# An antibody Fv against a helix-turn-helix transcriptional regulator

The target is a helix-turn-helix transcriptional regulator from Eubacteriales, or possibly one domain of it: MISYKPLWKLLIDHNMTKTDLQRAIKCSSNTIGKMTRGETISMKNLIEICELFNCQLSDIAIIENDKKIIEND

The starting Fv, numbered sequentially along each chain: VH: EVQLQQSGPELVKPGASVKMSCKASGYSITSSFMHWVKQKPGQGLEWIGYIFPLNGNTKYNEKFKGKATLTSDKSSSTAYMELSSLTSEDSAVYYCARQKKEYYWGQGTLVTVSA VL: DIVMTQSPATLSVTPGDRVSLSCRASQSIGSSLHWYRQKSHESPRLLIKYASQLVSGIPSRFSGSGSGSDFTLSINSVEPEDVGVYYCQNNRHFPYTFGSGTKLEIK

Here is the predicted structure of the unmutated complex.
């Protein structure tokens, strides 16, 4: 499950809103909505975000474990 | 080709203000953050802050709040920094720098504050 | 503010030497560390971004390593053109502080 929590922190640190991000990378409001809901977006959009902030994919999104593993005793 | 051309040197008196420019060519200034950096003669680098010309938002190093004011003009592709209430501590070279996929630095603007 | 501590302050070398420059952050910055070289009377030039990513057009003799709070810039065979002052910069947390610099000079 993908999480964009790193991106939301990055926006706050840069005094940017999600609308500012949308305008900066010229994406649809649906793309912003997908990220807000934790859904996947195109690699093109991810690259544009990374180029805006001069950062790496891991700086804007992480993979969260959405399944509990109870194999241990 | 991306270039950042800064305005020429300034000789100013204490207490005055100075406004310098950084003209971008080869890209749209609304596509990236523009950073400003101070370097006193013979000393290291100090980050002043940035402006995001798309929306005009700024972020300042607390040390420079009240001293530096960052603005931009999208139509002329130019970023500006104004320094107020100048003292000898403000004598330095000031750089603009674009930080995106590629990094570009202007050539610097020398400000000399002399009585 | 994150304090960036560079050592040594000055490094005098002979062409062909392998050298290492140290940069230490006062708190973790992950890999968000950039290295610049500033030659006399020039603007700084980015050499390495994100601790280890060599910038296009920079000679392969330059490399970077480290993460967290300890970082190293290495030059595996110094050339006369490498003289200058080398700065590291925290790019993780505002303000984006620089180290005090390491001056590299030829004996």
């Amino acid at each position: 499950m993908i999480s964009y929590k790193p991106l939301w922190k990055l926006l706050i640190d840069h005094n940017m809103t999600k609308t500012d991000l949308q305008r900066a990378i010229k994406c649809s409001s649906n793309t912003i909505g997908k990220m807000t809901r934790g859904e996947t977006i195109s690699m093109k959009n991810l690259i544009e975000i990374c180029e805006l902030f001069n950062c790496q994919l891991s700086d804007i999104a992480i993979i969260e474990n959405d399944k509990k593993i109870i194999e241990n005793d | 080709e991306v270039q950042l051309q800064q305005s020429g040197p300034e000789l100013v008196k204490p207490g005055a203000s100075v406004k310098m420019s950084c003209k971008a060519s080869g890209y749209s200034i609304t596509s990236s953050f523009m950073h400003w950096v101070k370097q006193k003669p013979g000393q290291g680098l100090e980050w002043i802050g940035y402006i995001f010309p798309l929306n005009g938002n700024t972020k300042y190093n607390e040390k420079f709040k009240g001293k530096a004011t960052l603005t931009s003009d999208k139509s002329s592709s130019t970023a500006y920094m104004e320094l107020s209430s100048l003292t000898s501590e403000d004598s330095a070279v000031y750089y603009c720098a674009r930080q995106k996929k590629e990094y570009y630095w202007g050539q610097g603007t020398l400000v000399t504050v002399s009585a | 503010d994150i304090v960036m501590t560079q050592s040594p302050a000055t490094l005098s070398v002979t062409p062909g030497d392998r050298v290492s420059l140290s940069c230490r952050a006062s708190q973790s910055i992950g890999s968000s560390l950039h290295w610049y070289r500033q030659k006399s009377h020039e603007s700084p030039r980015l050499l390495i971004k994100y601790a280890s990513q060599l910038v296009s057009g920079i000679p392969s003799r330059f490399s970077g390593s480290g993460s967290g709070s300890d970082f190293t810039l290495s030059i595996n065979s110094v050339e006369p053109e490498d003289v200058g002052v080398y700065y590291c910069q925290n790019n993780r947390h505002f303000p984006y502080t620089f180290g005090s610099g390491t001056k590299l000079e030829i004996k």

Every structure and binding outcome here comes from computation, and none has been measured.

## VH CDR-H2 and its neighbours

The first mutant changes VH F to L at position 52, K to S at position 59 and K to H at position 100: a probable impairment. The leucine still touches target M16, but not A24 or L52 as the ring did. The serine loses the hydrogen bond to the target D13 backbone, and the histidine keeps target E51 but lets go of L52. Thinner hydrophobic packing is a plausible cause, and the starting design remains the running best.

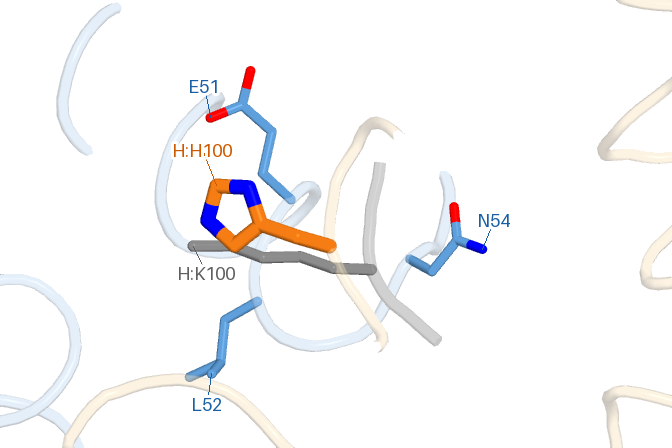
VH K to H at position 100, with the old side chain gray, the new one orange and target E51, L52 and N54 blue. Each close-up shows one of several predicted models, with close polar atoms joined by dashes; the text follows the consensus of the predictions, so the two can differ.

Where VH takes F to L at position 52, L to F at position 54 and N to D at position 55, predicted affinity falls steeply. The model cannot place this mutant reliably, so there are no new contacts to read. VH N55 hydrogen-bonds to target D20 in the running best, and an aspartate there may be repelled.

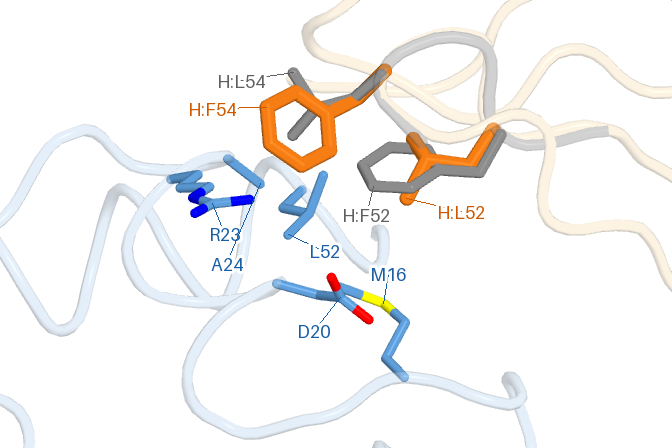
VH F to L at position 52 and L to F at position 54, with target M16, D20, R23, A24 and L52.

Next come F to M at VH position 33 and K to H at VL position 49, which neither help nor hurt predicted binding. VH F33 lies against target H14, M16, L52 and F53. Methionine retains only H14 and F53, yet its long, flexible side chain seems an adequate substitute. VL K49 only grazes target N54, so the histidine has little to lose.

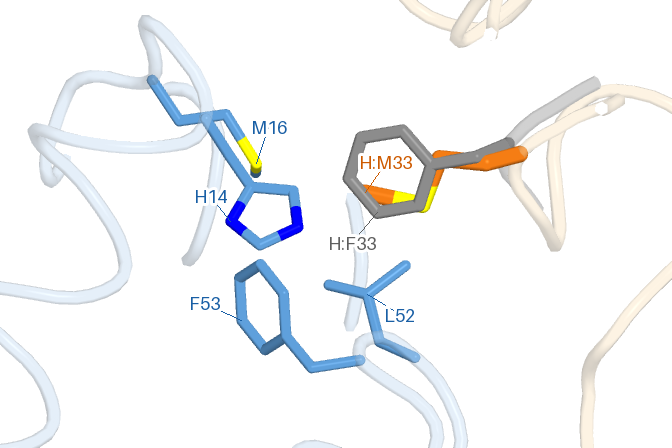
VH F to M at position 33, with target H14, M16, L52 and F53.

What VH N to I at position 55 and K to S at position 59 do to modelled binding is leave it about as it is. Isoleucine rests on target D20 without the hydrogen bond, and serine again gives up the D13 backbone. Neither bond looks essential, though a new one from VH N57 to the target H14 backbone may compensate.

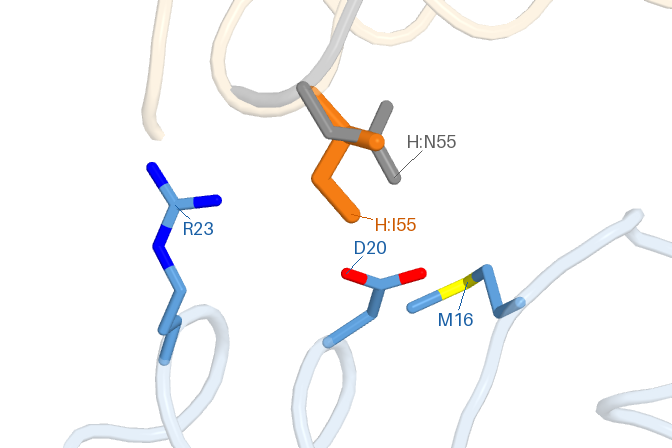
VH N to I at position 55, with target M16, D20 and R23.

In this model, VH F to L at position 52, L to F at position 54 and Y to G at position 103 appear to leave the binder worse at binding. The new phenylalanine adds target D20 to its contacts with R23 and A24, but the leucine reaches only M16, and glycine abandons the tyrosine's packing and hydrogen bond with target N54. That this mutant docks at all casts suspicion on the earlier aspartate at VH position 55.

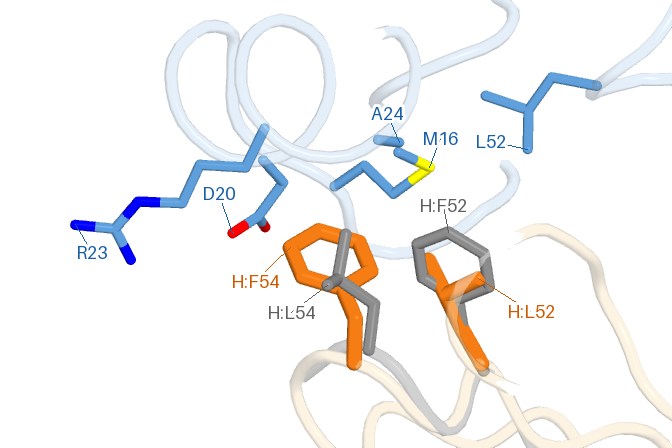
VH F to L at position 52 and L to F at position 54, beside target M16, D20, R23, A24 and L52.

## VH CDR-H3 and the aromatic contacts

K to R at VH position 100 with S to N at VL position 31 is a probable wash. Arginine preserves the lysine's packing on target E51 and L52, while its guanidinium adds a salt bridge to E48 and a hydrogen bond to the A24 backbone. VL position 31 stays off the target. The contacts don't explain why nothing is gained.

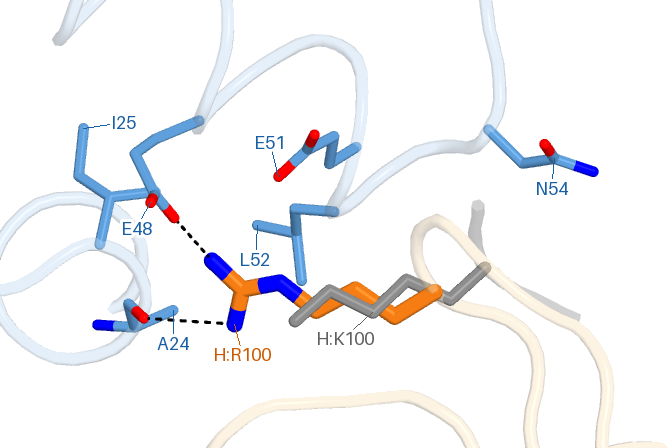
VH K to R at position 100, with target A24, E48, E51 and L52.

With VH F to L at position 33 and Y to F at position 103, computed affinity slips. Leucine merely brushes target H14 and L52, perhaps lacking the reach of phenylalanine or methionine. VH F103 still lies on target N54 but has no hydroxyl to bond with it. Either loss could be responsible.

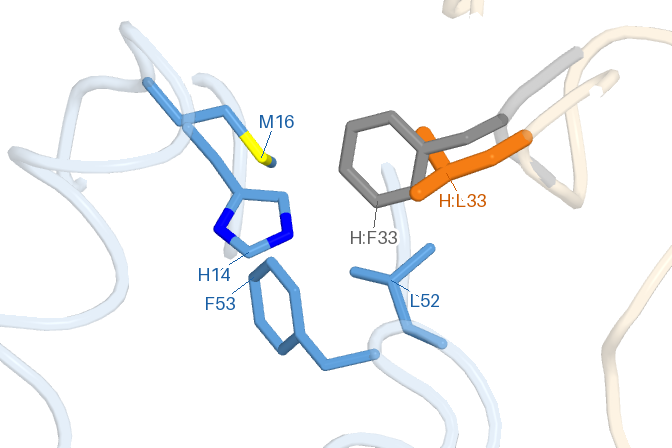
VH F to L at position 33, with target H14, M16, L52 and F53.

Pairing VH K to R at position 100 with Y to W at position 103 helps predicted binding, and this becomes the running best. Arginine again reaches target E48 and the A24 backbone. Since it brought no gain with its previous partner, the tryptophan or the combination probably matters. The contacts don't show how, because the indole only skims target N54, where tyrosine packed and hydrogen-bonded.

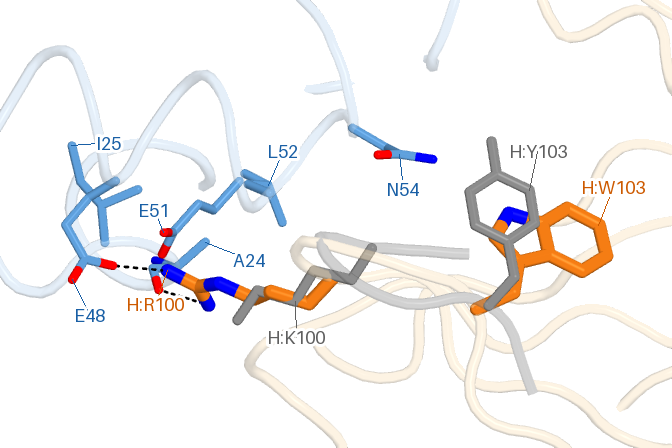
VH K to R at position 100 and Y to W at position 103, with target A24, E48, E51, L52 and N54.

VH F to Q at position 52, on its own, weakens modelled binding. In the running best the ring covers target M16 and L52, whereas glutamine touches only M16. A polar amide seems a poor cover for this hydrophobic patch.

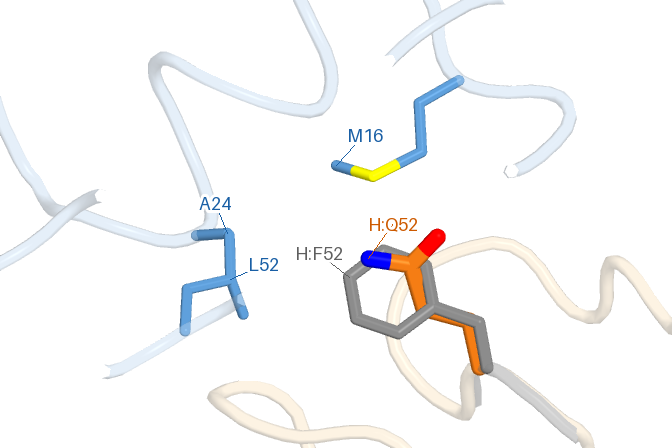
VH F to Q at position 52, with target M16, A24 and L52.

In the model, VH K to P at position 101 appears to make a better binder, and it joins the running best. Proline, having no amide hydrogen, gives up the lysine's main-chain hydrogen bond with target E51, but still packs there, and its own backbone bonds to target N54. VH Q99 and VL N91 also gain bonds to the backbones of target L52 and N54, respectively. The ring may hold the loop in a shape that fits this stretch.

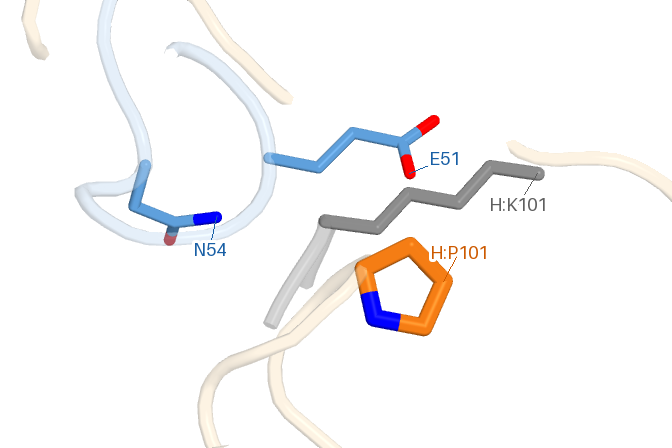
VH K to P at position 101, with target E51 and N54.

VH Q to V at position 99 with P back to K at position 101 is a probable impairment. Valine packs on target N54 but cannot make glutamine's hydrogen bond to the L52 backbone. Lysine trades the bond to target N54 for its old one to E51, and VH R100 loses the target A24 backbone. Removing the proline could be enough to account for this.

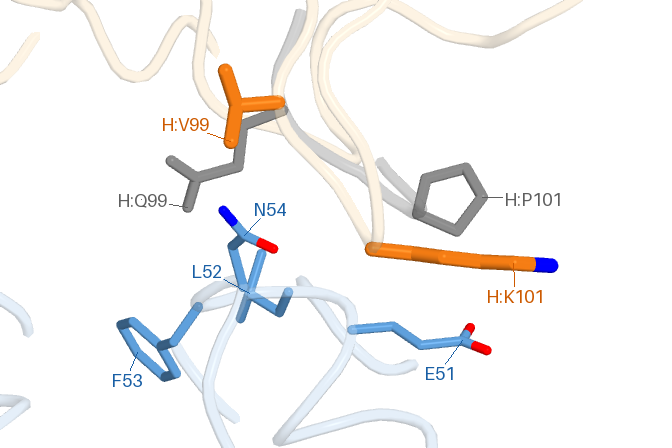
VH Q to V at position 99 and P to K at position 101, with target E51, L52, F53 and N54.

Where F becomes Y at VH position 52 and R becomes Y at VL position 92, expected affinity drops. The VH tyrosine keeps target M16 but exchanges L52 for A24, perhaps shifting to accommodate its hydroxyl. The VL tyrosine forfeits arginine's salt bridge to target D59 and finds no lasting contact. The two costs cannot be separated.

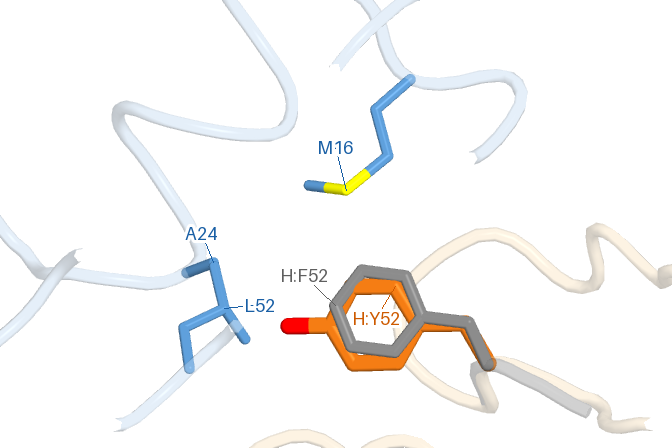
VH F to Y at position 52, with target M16, A24 and L52.

VH Q to I at position 99, P to K at position 101 and W to Y at position 103 together hurt predicted binding badly. Isoleucine lacks the bond to the target L52 backbone, lysine lacks the one to N54, and VH R100 and VL N91 lose their backbone partners too. Tyrosine hydrogen-bonds to target N54, as tryptophan does in the running best. The drop is larger than with the similar valine mutant, which hints that tryptophan contributes something beyond that bond.

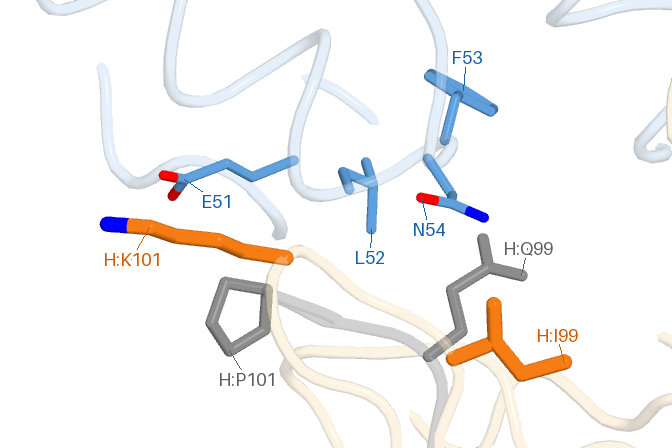
VH Q to I at position 99 and P to K at position 101, with target E51, L52, F53 and N54.

The computed effect of VH E to Y at position 102 is to weaken binding. Both side chains only graze target N54, so the cause is probably indirect. Despite some gains elsewhere, VH R100 loses its salt bridge to target E48, and VL H34 and N91 lose their hydrogen bonds to N54. The bulky ring may unsettle the loop.

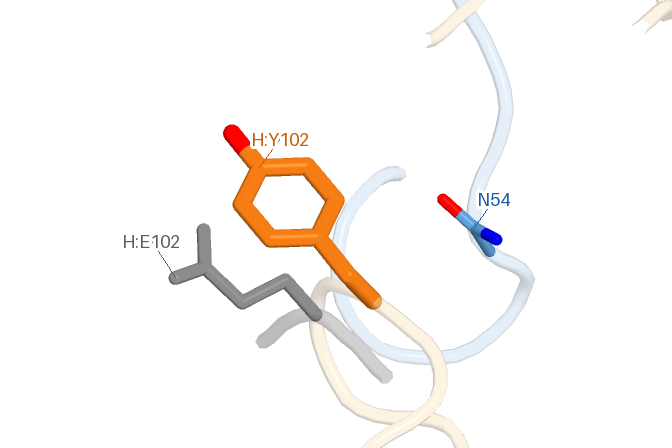
VH E to Y at position 102, with target N54.

In this model, VH L to F at position 54, R to A at position 100 and W to Y at position 103 appear to leave a far worse binder. Phenylalanine keeps target R23 and A24 but loses D20. Alanine touches only target N54, surrendering arginine's hold on A24, E48, E51 and L52. Tyrosine still bonds to target N54, but VH Q99 and P101 lose their bonds to L52 and N54. The arginine is the obvious suspect, though it is not isolated.

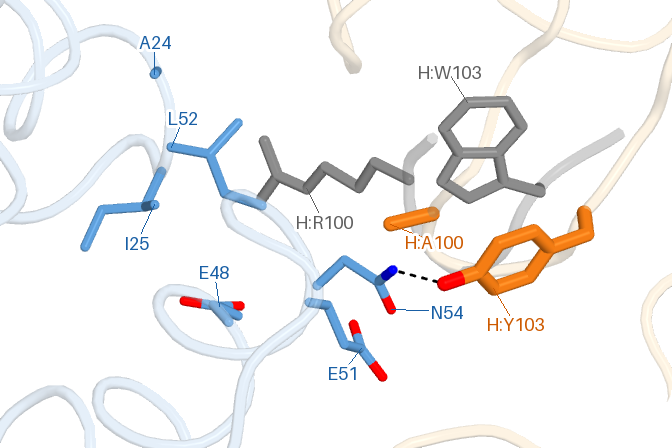
VH R to A at position 100 and W to Y at position 103, with target A24, E48, E51, L52 and N54.

## Position 50 in VL and VH

S to T at VH position 28, with VL Y to V at position 50 and H to Y at position 93, is a probable improvement, and all three enter the running best. Only VL position 50 touches the target steadily. Valine packs on target N54, C55 and Q56 as tyrosine did, without its hydrogen bonds to N54 and the C55 backbone. VL H34 and N91 also lose their bonds to target N54, while VH F33 picks up M16. A compact side chain may sit more comfortably here, but the contacts don't settle which mutation helps.

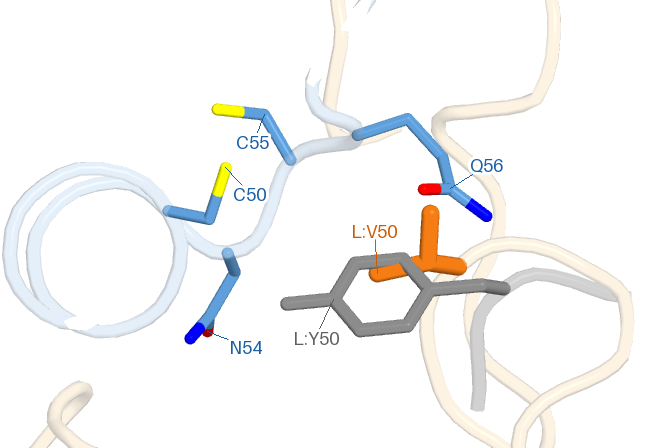
VL Y to V at position 50, with target N54, C55 and Q56.

With VH S to G at position 31 and Y to R at position 50, predicted affinity slips. Serine and glycine alike hardly touch target L52. Arginine replaces the tyrosine's packing on target H14 with hydrogen bonds to its side chain and backbone. Those may not repay the lost ring and the cost of burying a charge, though glycine could also loosen CDR-H1.

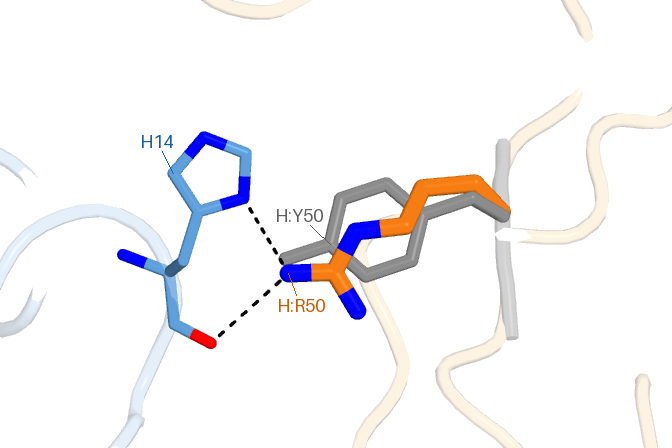
VH Y to R at position 50, with target H14.

## The whole interface

The best design overall carries VH T28, R100, P101 and W103 with VL V50 and Y93. It is predicted to bind far better than the start, with a confidently modelled interface.

Its sequence is: VH: EVQLQQSGPELVKPGASVKMSCKASGYTITSSFMHWVKQKPGQGLEWIGYIFPLNGNTKYNEKFKGKATLTSDKSSSTAYMELSSLTSEDSAVYYCARQRPEWYWGQGTLVTVSA VL: DIVMTQSPATLSVTPGDRVSLSCRASQSIGSSLHWYRQKSHESPRLLIKVASQLVSGIPSRFSGSGSGSDFTLSINSVEPEDVGVYYCQNNRYFPYTFGSGTKLEIK

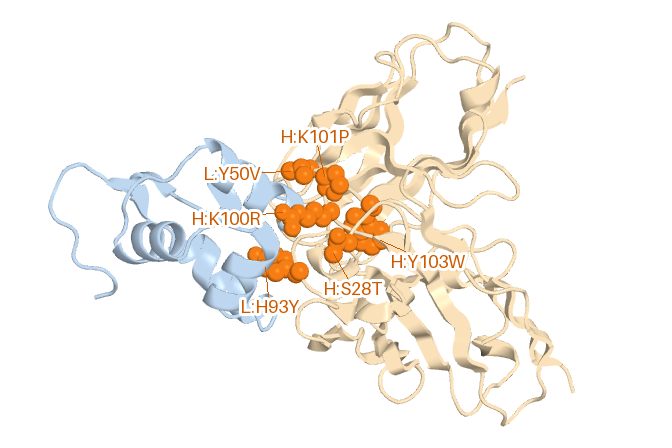
The final complex, with the target pale blue, the binder pale orange and the side chains that differ from the start as orange spheres.

The predictions favor large, uncharged side chains over target H14, M16, L52 and F53: phenylalanine at VH position 52, phenylalanine or methionine at 33, and tyrosine at 50. Along target E48 to N54, they favor a CDR-H3 with glutamine at 99 to bond to the backbone, arginine at 100 to reach E48, and proline at 101, the only gain traced to a single mutation. Tryptophan at VH position 103 accompanies the better designs, although it has no clear contact in the final model. Against target N54 to Q56, a small hydrophobic residue at VL position 50 appears sufficient.

The predictions disfavor glutamine at VH position 52 and tyrosine at 102. On evidence from combined mutations only, they also argue against leucine or tyrosine at VH position 52, leucine at 33, a stripped-down side chain at 100 or 103, and an acid facing target D20. Extra hydrogen bonds alone are no guarantee of better predicted binding.